Scientist: The target is a transposase IS200-like domain-containing protein from the Microgenomates group.

Target sequence: MKGLKSGAQTRYDLRYHFVWCPRYRKRVLEGEIAHRIEGMIKFAAQVNEWEIYELAVQIDHVHLYIGAAPKWSPSQMMRVIKGGTSKKIREVYPELDEVFWGTNATFWCDGYFVKSAGSVTDKVISEYVKRQKQSYK

Starting antibody Fv, each chain numbered sequentially: VH: EVQLVESGGGLVQPGGSLRLSCSASGFTFSYHVMHWVRQVPGKGLVWISFTASIIGEIAYADSVRGRFIISRDNAKNTLYLEMNNLRGEDTAVYYCARMWKRSFDWGQGTLVTVSS VL: DIQLTQSPDSLAVSLGERATINCKSSQSLFDSYHGKNALNWYQQRPGQPPRLLIHWASTRKSGVPDRFSGSGFGTDFTLTITSLQAEDVAIYYCQQTVQLPITFGQGTKLEIK

Co-folded model of the target and the binder:
């Protein structure tokens, strides 16, 4: 049964590549913050019974390869991960709650890249991240 | 207990430069937005600048933009204000402040006098 | 820029009596993320730096006596000092931290009558 999992009435192997970026151009995803973000993502996956195959918190983006049961949509998973990490990181670092974000307090840029099944190349990730940096300017 | 101690104030000629320092203790310095605020003797409080080191954001009041440079050294728990091309209207007590829950903890202030 | 106008500019109040200081903002100070008004009150005694009394319009800073209270919403805010003490002689400032530039009221001087 390697590679397939079972729900009540289904067999599945649903995996997603996610890539998303912090709102600020500065190197916010490094050191202690990167470590805490990584831990928060791992915790969210553990609580929701998601299986992490790859997680890389880079200086300017996060790449996550993760599996979940069919009841979870990519949008639901991103809402939990991006929303939860944004809220918790502001609790840990007072500066992030005290800067002037405009009308919405967001740590992450809007949106994300998602691809189901297959592999995602470094070129695809790099191009997505590049576009996010240019629009953030 | 939060402590902020400013230094570097003094008398300077118009057009001159001065660098203020603020030594911080009693909190995790690198986690907080830091500000400078000034007060002309006998007058009200005027915000000057802030630095948010985690997100790399700096802002200035219009009156000092291009002349003043805020910076910080998180390893030394020290905030700086480099003041260039000083004018008579820059004469004030300069306060270092820590932002916490959208309010300020204040230092004791350091007097800068710009006079011929 | 948000302008804060305090009234009165000065007042004299007898010991043990009530002092009321108003702060009016040119626009709402409501912070929608926090669900609170980003309006603070500071006390500045002669020769001293400002000291935080009230933040988020009505939350007393730890260690501030119960006789200090803040109220208000949106654009109209009030600092109330009951049972005035001699050590309350100071200048009081309101401050908004809802947007840049951060701004202060002009100050209200409180004296003993």
């Amino acid at each position: 049964m390697k590679g397939l999992k079972s729900g009540a009435q289904t067999r599945y192997d649903l995996r997603y590549h996610f890539v998303w970026c912090p709102r600020y151009r500065k190197r916010v995803l490094e050191g202690e913050i990167a470590h805490r973000i990584e831990g928060m993502i791992k915790f969210a996956a553990q609580v929701n019974e998601w299986e992490i195959y790859e997680l890389a918190v880079q200086i300017d983006h996060v790449h996550l390869y993760i599996g979940a049961a069919p009841k979870w949509s990519p949008s639901q998973m991103m809402r939990v991960i991006k929303g939860g990490t944004s809220k918790k990181i502001r609790e840990v670092y007072p500066e992030l709650d005290e800067v002037f974000w405009g009308t919405n307090a967001t740590f992450w840029c809007d949106g994300y890249f998602v691809k189901s099944a297959g592999s995602v190349t470094d070129k695809v990730i790099s191009e997505y991240v590049k576009r996010q940096k240019q629009s953030y300017k | 207990e939060v402590q902020l101690v400013e230094s570097g104030g003094g008398l300077v000629q118009p057009g001159g430069s001065l660098r203020l320092s603020c030594s911080a203790s009693g909190f995790t310095f690198s986690y907080h937005v830091m500000h400078w605020v000034r007060q002309v003797p006998g007058k009200g409080l005027v915000w000057i600048s802030f630095t948010a080191s985690i997100i790399g954001e700096i802002a200035y009041a219009d009156s000092v933009r291009g002349r003043f440079i805020i910076s910080r050294d998180n390893a030394k728990n020290t905030l700086y204000l480099e003041m260039n091309n000083l004018r008579g209207e820059d004469t004030a007590v300069y306060y270092c402040a820590r932002m916490w829950k959208r309010s300020f903890d204040w230092g004791q202030g350091t007097l800068v006098t710009v006079s011929s | 820029d948000i302008q804060l106008t305090q009234s009165p500019d000065s007042l004299a109040v007898s010991l043990g009596e009530r002092a009321t200081i108003n702060c009016k903002s040119s626009q709402s100070l409501f912070d929608s993320y926090h669900g609170k008004n980003a309006l603070n009150w500071y006390q500045q005694r002669p020769g001293q730096p400002p000291r935080l009394l009230i933040h988020w319009a009505s939350t007393r800073k730890s260690g501030v006596p119960d006789r200090f209270s803040g109220s208000g919403f949106g654009t109209d805010f009030t600092l109330t000092i009951t049972s005035l003490q001699a050590e309350d002689v100071a200048i009081y400032y309101c401050q908004q931290t809802v947007q840049l530039p951060i701004t202060f009221g002009q100050g209200t001087k409180l004296e003993i009558k």

Colleague: All binding outcomes here are predictions drawn from modeled target–binder complexes, not measurements.

Scientist: The first candidate changes heavy-chain Ala52 to Arg, light-chain Tyr33 to His and light-chain Thr97 to Ile. The old residues respectively contact target Glu95, hydrogen-bond to Arg90 and graze Phe100. What happens?

Colleague: The combination is computed to be unfavorable. Arg52 hydrogen-bonds to the backbone of target Glu95 and Glu98, but His33 loses Arg90 and Ile97 has no steady contact. No single mutation can be blamed.

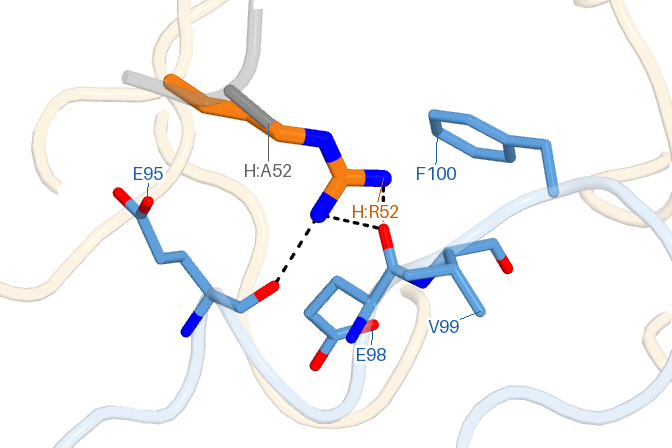
Heavy-chain Ala52 to Arg near target Glu95, Glu98 and Val99, with the old side chain gray, the new orange and the target blue. In every panel, a dashed line is a polar contact in that particular model; some don't hold up in repeat predictions, and the text doesn't count them.

Scientist: And heavy-chain Tyr31 to His? The tyrosine hydrogen-bonds to target Glu32, lies against Tyr93 and Pro94, and pairs backbones with Glu95.

Colleague: That is predicted to be neutral, so the starting design stays. Histidine keeps only the Tyr93 and Glu95 contacts, suggesting the others are dispensable.

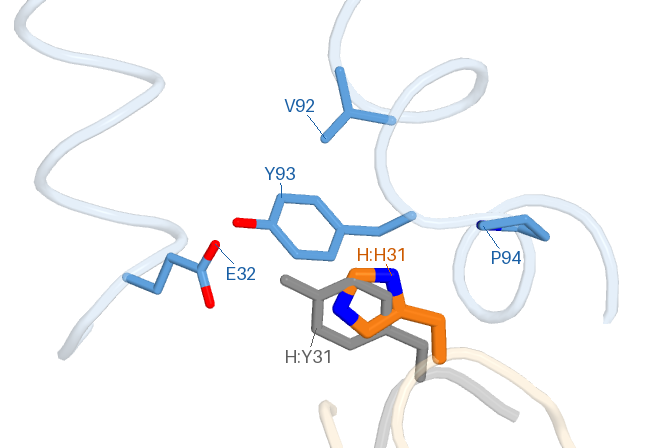
Heavy-chain Tyr31 to His near target Glu32, Tyr93 and Pro94.

Scientist: Heavy-chain Val33 rests against target Glu95 and Glu98. What about Val33 to Ile?

Colleague: It is predicted to be beneficial and becomes the running best. Isoleucine also reaches target Val99, its extra carbon probably filling a hydrophobic gap. Heavy-chain Trp100 now meets target Pro94 too.

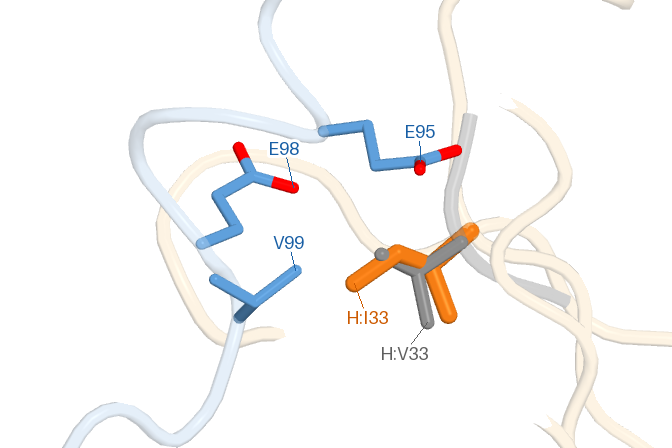
Heavy-chain Val33 to Ile near target Glu95, Glu98 and Val99.

Scientist: Next come heavy-chain Ile54 to Gly and Ile55 to Pro. Both backbones hydrogen-bond to target Glu95; Ile54 touches Tyr93, Glu95 and Leu96, and Ile55 touches Val99.

Colleague: The pair is predicted to be severely damaging, with no reliable binding arrangement. Glycine removes a hydrophobic side chain and proline lacks a backbone NH, so either could undermine this loop's hold.

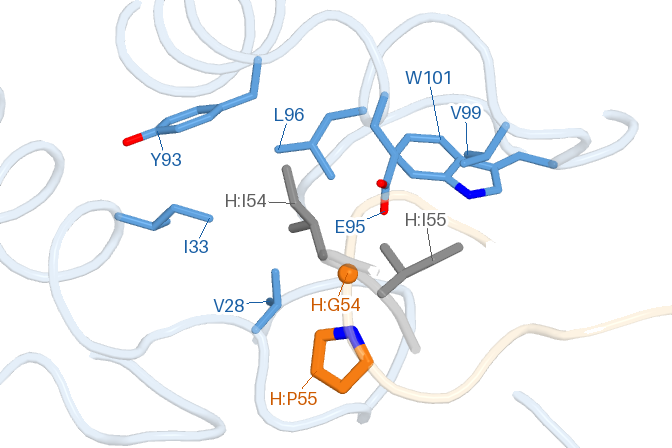
Heavy-chain Ile54 to Gly and Ile55 to Pro near target Tyr93, Glu95, Leu96 and Val99.

Scientist: How do heavy-chain Ser30 to Lys and Arg102 to Asn fare? Ser30 brushes target Glu95, and Arg102 hydrogen-bonds to Glu98's backbone.

Colleague: They are computed to be strongly unfavorable. The complex is too uncertain to read contacts from; asparagine may lack arginine's reach, but the mutations can't be separated.

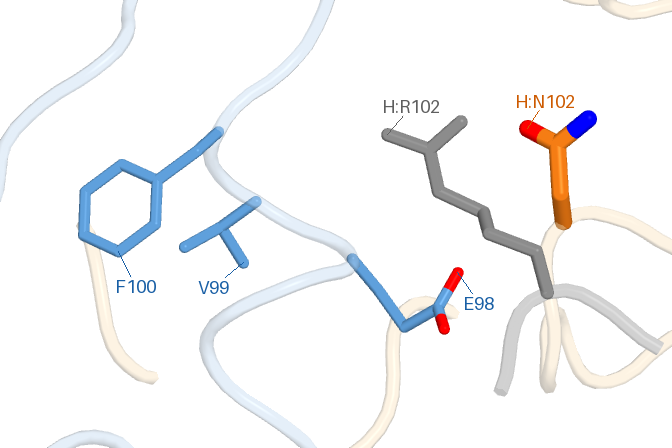
Heavy-chain Arg102 to Asn near target Glu98, Val99 and Phe100.

Scientist: What about heavy-chain Ile54 to Val alone, shortening the side chain against target Tyr93, Glu95 and Leu96?

Colleague: The prediction is that it's deleterious. Valine keeps the Glu95 and Leu96 contacts but loses Tyr93, so reaching that ring probably matters.

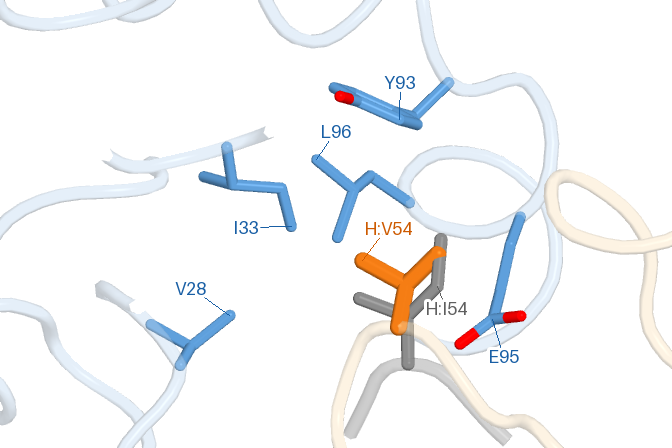
Heavy-chain Ile54 to Val near target Tyr93, Glu95 and Leu96.

Scientist: Take heavy-chain Gly56 to Thr, with light-chain Thr97 to Ile and Leu100 to Tyr. None of these positions steadily touches the target in the running best.

Colleague: Together they are predicted to be highly damaging, and the binder can't be placed with confidence. Lost contacts don't explain it; added bulk or altered loop shape might.

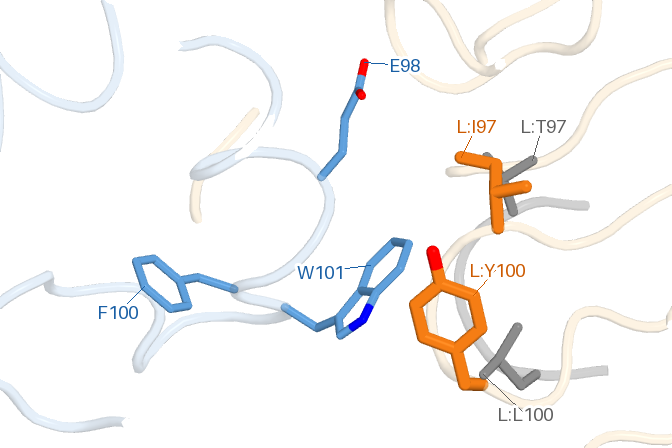
Light-chain Leu100 to Tyr and Thr97 to Ile near target Glu98, Phe100 and Trp101.

Scientist: And heavy-chain Ala52 to Gln by itself, where alanine sits against target Glu95?

Colleague: It is computed to be very unfavorable, leaving no dependable model of the complex. Space beside Glu95 seems limited, which would fit the earlier arginine candidate too.

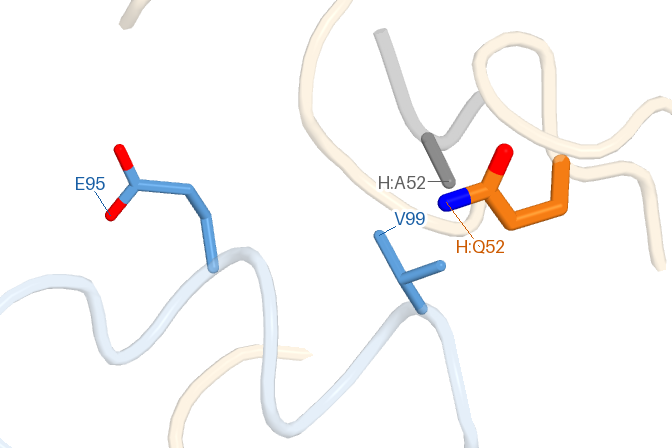
Heavy-chain Ala52 to Gln near target Glu95 and Val99.

Scientist: Now heavy-chain Tyr31 to Asn and Met99 to Leu, plus light-chain Tyr34 replacing histidine, that is, His34 to Tyr. Tyr31 contacts target Glu32 and Tyr93 through Glu95, Met99 touches Glu98, and His34 hydrogen-bonds to Asp97's backbone.

Colleague: This set is predicted to be markedly deleterious. Leu99 still touches target Glu98 and Tyr34 bonds to Asp97, but Asn31 retains only its backbone bond. Histidine there kept target Tyr93, so losing the ring may contribute.

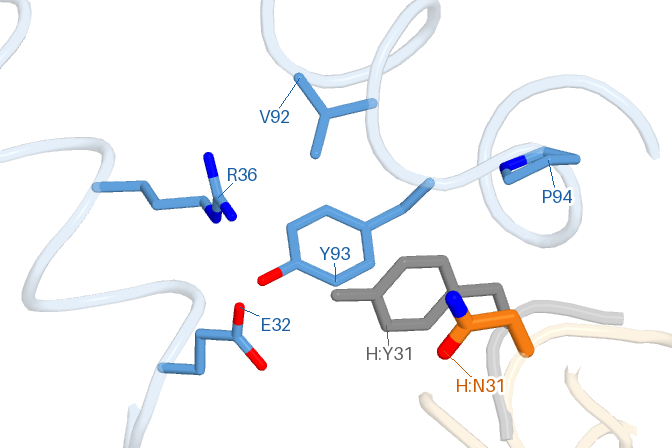
Heavy-chain Tyr31 to Asn near target Glu32, Tyr93 and Pro94.

Scientist: What of heavy-chain His32 to Leu, Ala52 to Asp and Met99 to His? These touch target Pro94, Glu95 and Glu98, respectively.

Colleague: They are predicted to be badly damaging, and no trustworthy arrangement emerges. Aspartate brings bulk and negative charge beside Glu95, one plausible cause.

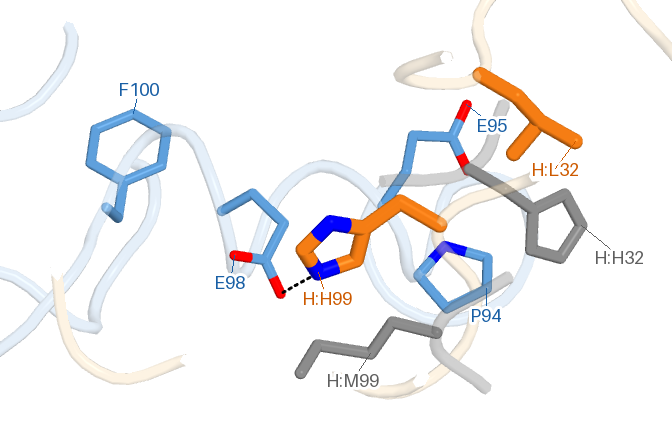
Heavy-chain Met99 to His and His32 to Leu near target Pro94, Glu95 and Glu98.

Scientist: Consider heavy-chain Ile54 to Leu, Ile55 to Thr and Gly56 to Trp. The isoleucines cover target Tyr93, Glu95, Leu96 and Val99; glycine has no steady partner.

Colleague: The trio is computed to be strongly unfavorable. Yet those contacts survive, and on the target Leu54 adds Ile33, Thr55 adds Val28, and Trp56 reaches Arg27 and Glu30. Contacts don't explain this; replacing glycine might strain the loop.

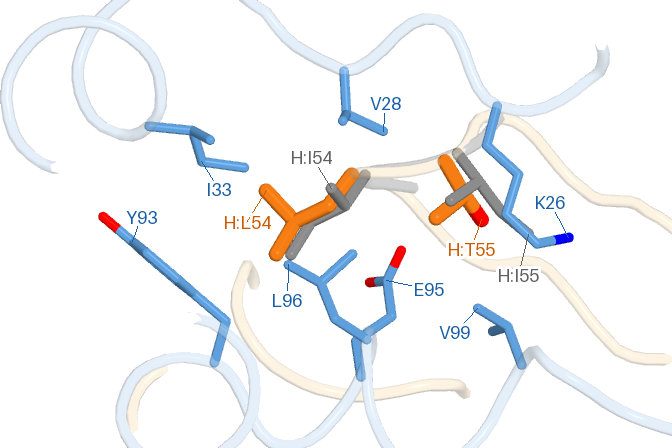
Heavy-chain Ile54 to Leu and Ile55 to Thr near target Val28, Ile33, Tyr93 and Val99.

Scientist: How about heavy-chain Ile55 to Val with light-chain Leu100 to Pro? Ile55 contacts target Glu95 and Val99, while Leu100 makes no steady contact.

Colleague: This pair is predicted to be advantageous and joins Ile33 in the running best. Val55 keeps its contacts and adds target Tyr24, while Pro100 lies against target Trp101. Proline often stacks well with aromatic rings, though either mutation could be responsible.

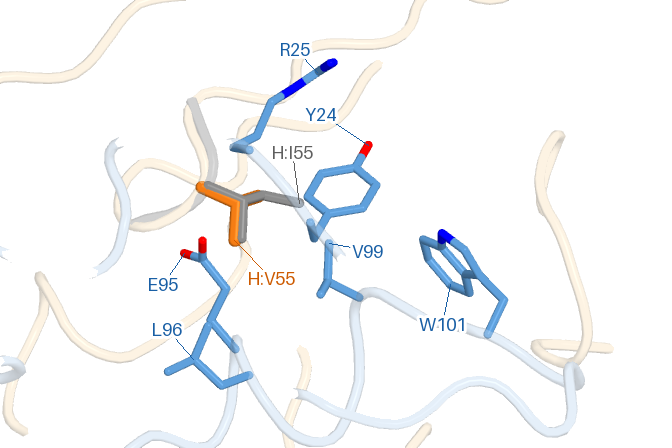
Heavy-chain Ile55 to Val near target Tyr24, Glu95 and Val99.

Scientist: Next are heavy-chain Ala52 to Arg and Arg102 to Val, with light-chain His34 to Trp. Ala52 touches target Glu95, Arg102 now contacts Trp101 and its backbone, and His34 hydrogen-bonds to Asp97.

Colleague: The result is predicted to be severely deleterious, with the binder's placement unresolved. Crowding at heavy-chain 52 is again a suspect, though the other mutations may forfeit hydrogen bonds.

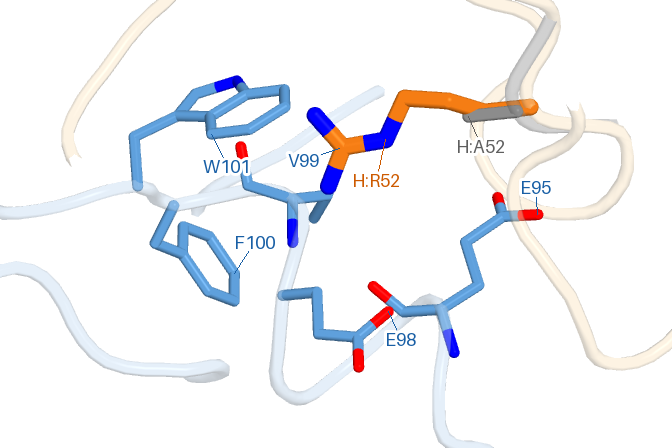
Heavy-chain Ala52 to Arg near target Glu95, Glu98 and Val99.

Scientist: What about heavy-chain Lys101 to Asn and Arg102 to Phe, with light-chain Tyr33 to Arg? Lys101's backbone bonds to target Glu98, Arg102 contacts Trp101, and Tyr33 leans on Arg90.

Colleague: These are computed to be favorable, and all enter the running best. Asn101 keeps the backbone bond. Phe102 lies against target Asp97, Glu98 and Trp101, its backbone also bonding to Glu98. Arg33 forms a salt bridge with target Asp97 and hydrogen-bonds to the backbone of Asp97, Trp101, Thr103 and Ala105. Together these gains probably outweigh repulsion from nearby target Arg90.

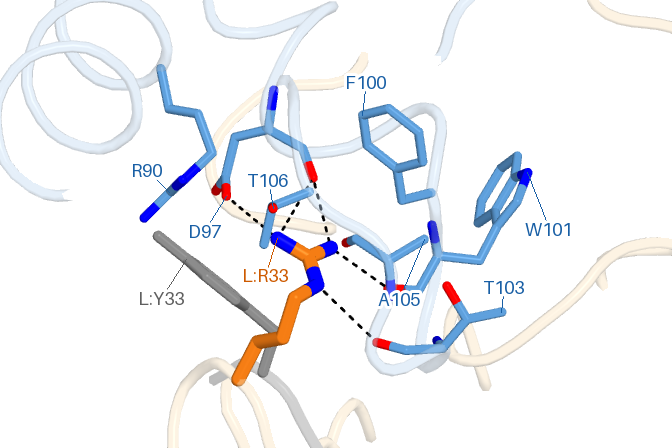
Light-chain Tyr33 to Arg near target Arg90, Asp97, Trp101, Thr103 and Ala105.

Scientist: Heavy-chain Glu57 only skims target Val99. What does Glu57 to Lys do?

Colleague: It is predicted to be very damaging. Lysine hydrogen-bonds to target Gly102's backbone, but heavy-chain Ile33 loses target Val99 and heavy-chain Phe102 loses target Asp97. The new bond may come at the cost of fit elsewhere.

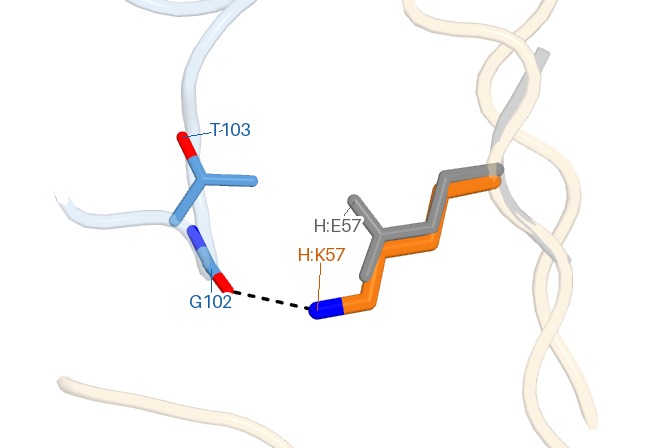
Heavy-chain Glu57 to Lys near target Gly102 and Thr103.

Scientist: And heavy-chain Gly56 to Gln with light-chain Asp31 to Asn? Gly56 grazes target Lys26, and Asp31 grazes Trp101 and Gly102.

Colleague: They are predicted to be tolerated, without gain, so the running best stands. Gln56 has no steady contact, and Asn31 hydrogen-bonds to target Trp101's backbone. Glycine therefore seems inessential, weakening the earlier strain explanation.

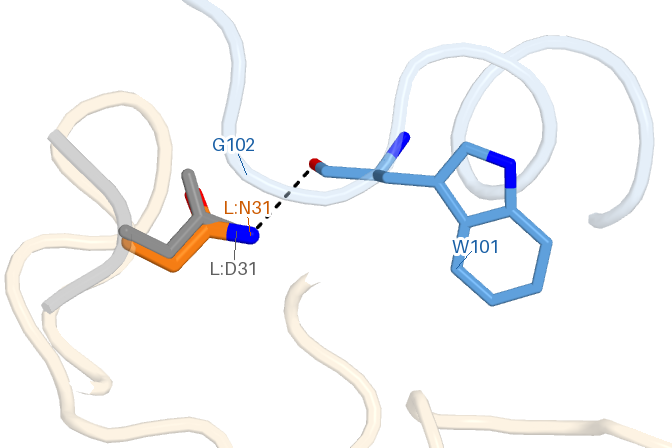
Light-chain Asp31 to Asn near target Trp101 and Gly102.

Scientist: What about heavy-chain Val55 to Met? Valine nestles against target Tyr24 and Val99, its backbone bonded to Glu95.

Colleague: That is computed to be highly unfavorable, with no credible binding arrangement. Long, flexible methionine probably fits poorly where compact, branched valine and isoleucine sit.

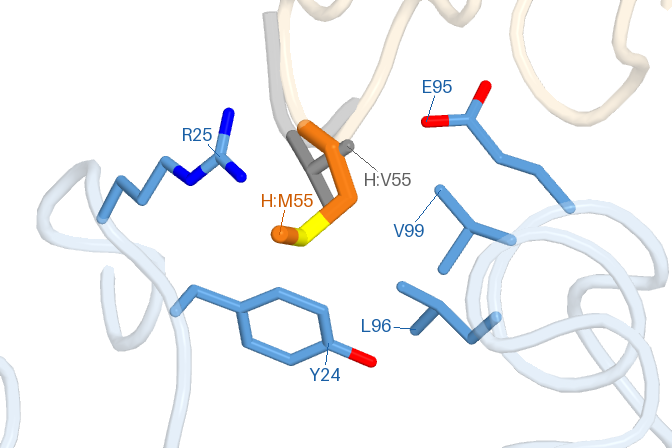
Heavy-chain Val55 to Met near target Tyr24, Glu95 and Val99.

Scientist: Which design is best overall?

Colleague: It carries heavy-chain Val33 to Ile, Ile55 to Val, Lys101 to Asn and Arg102 to Phe, with light-chain Tyr33 to Arg and Leu100 to Pro. It is computed to be far more favorable than the start, with moderate confidence in the interface.

Its sequence: VH: EVQLVESGGGLVQPGGSLRLSCSASGFTFSYHIMHWVRQVPGKGLVWISFTASIVGEIAYADSVRGRFIISRDNAKNTLYLEMNNLRGEDTAVYYCARMWNFSFDWGQGTLVTVSS VL: DIQLTQSPDSLAVSLGERATINCKSSQSLFDSRHGKNALNWYQQRPGQPPRLLIHWASTRKSGVPDRFSGSGFGTDFTLTITSLQAEDVAIYYCQQTVQPPITFGQGTKLEIK

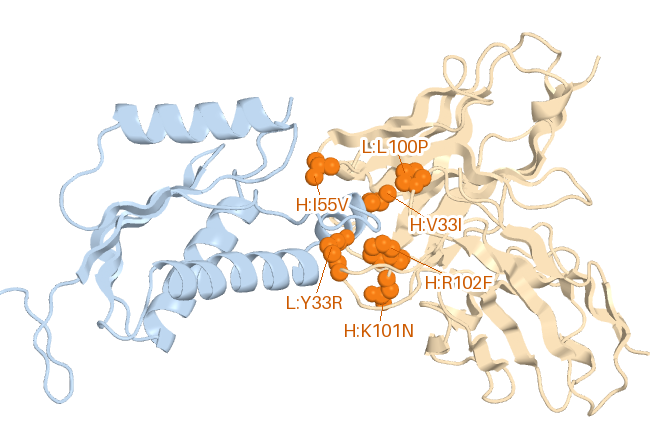
The whole final complex, target pale blue and binder pale orange, with side chains differing from the start as orange spheres.

Scientist: So what does this target want?

Colleague: The predictions favor a close fit along target Tyr93 through Trp101. Heavy-chain backbones at 31 and 53 through 55 hold target Glu95, and those at 101 and 102 hold Glu98. On the heavy chain, they favor a ring at 31, isoleucine at 33, small alanine at 52, isoleucine at 54 to reach target Tyr93, and a compact, branched hydrophobic residue at 55.

Heavy-chain Phe102 and light-chain Pro100 against target Trp101, and light-chain Arg33 against target Asp97, are favored too, though only within combinations. The predictions argue against enlarging heavy-chain 52, shortening 54, or placing methionine at 55 or lysine at 57.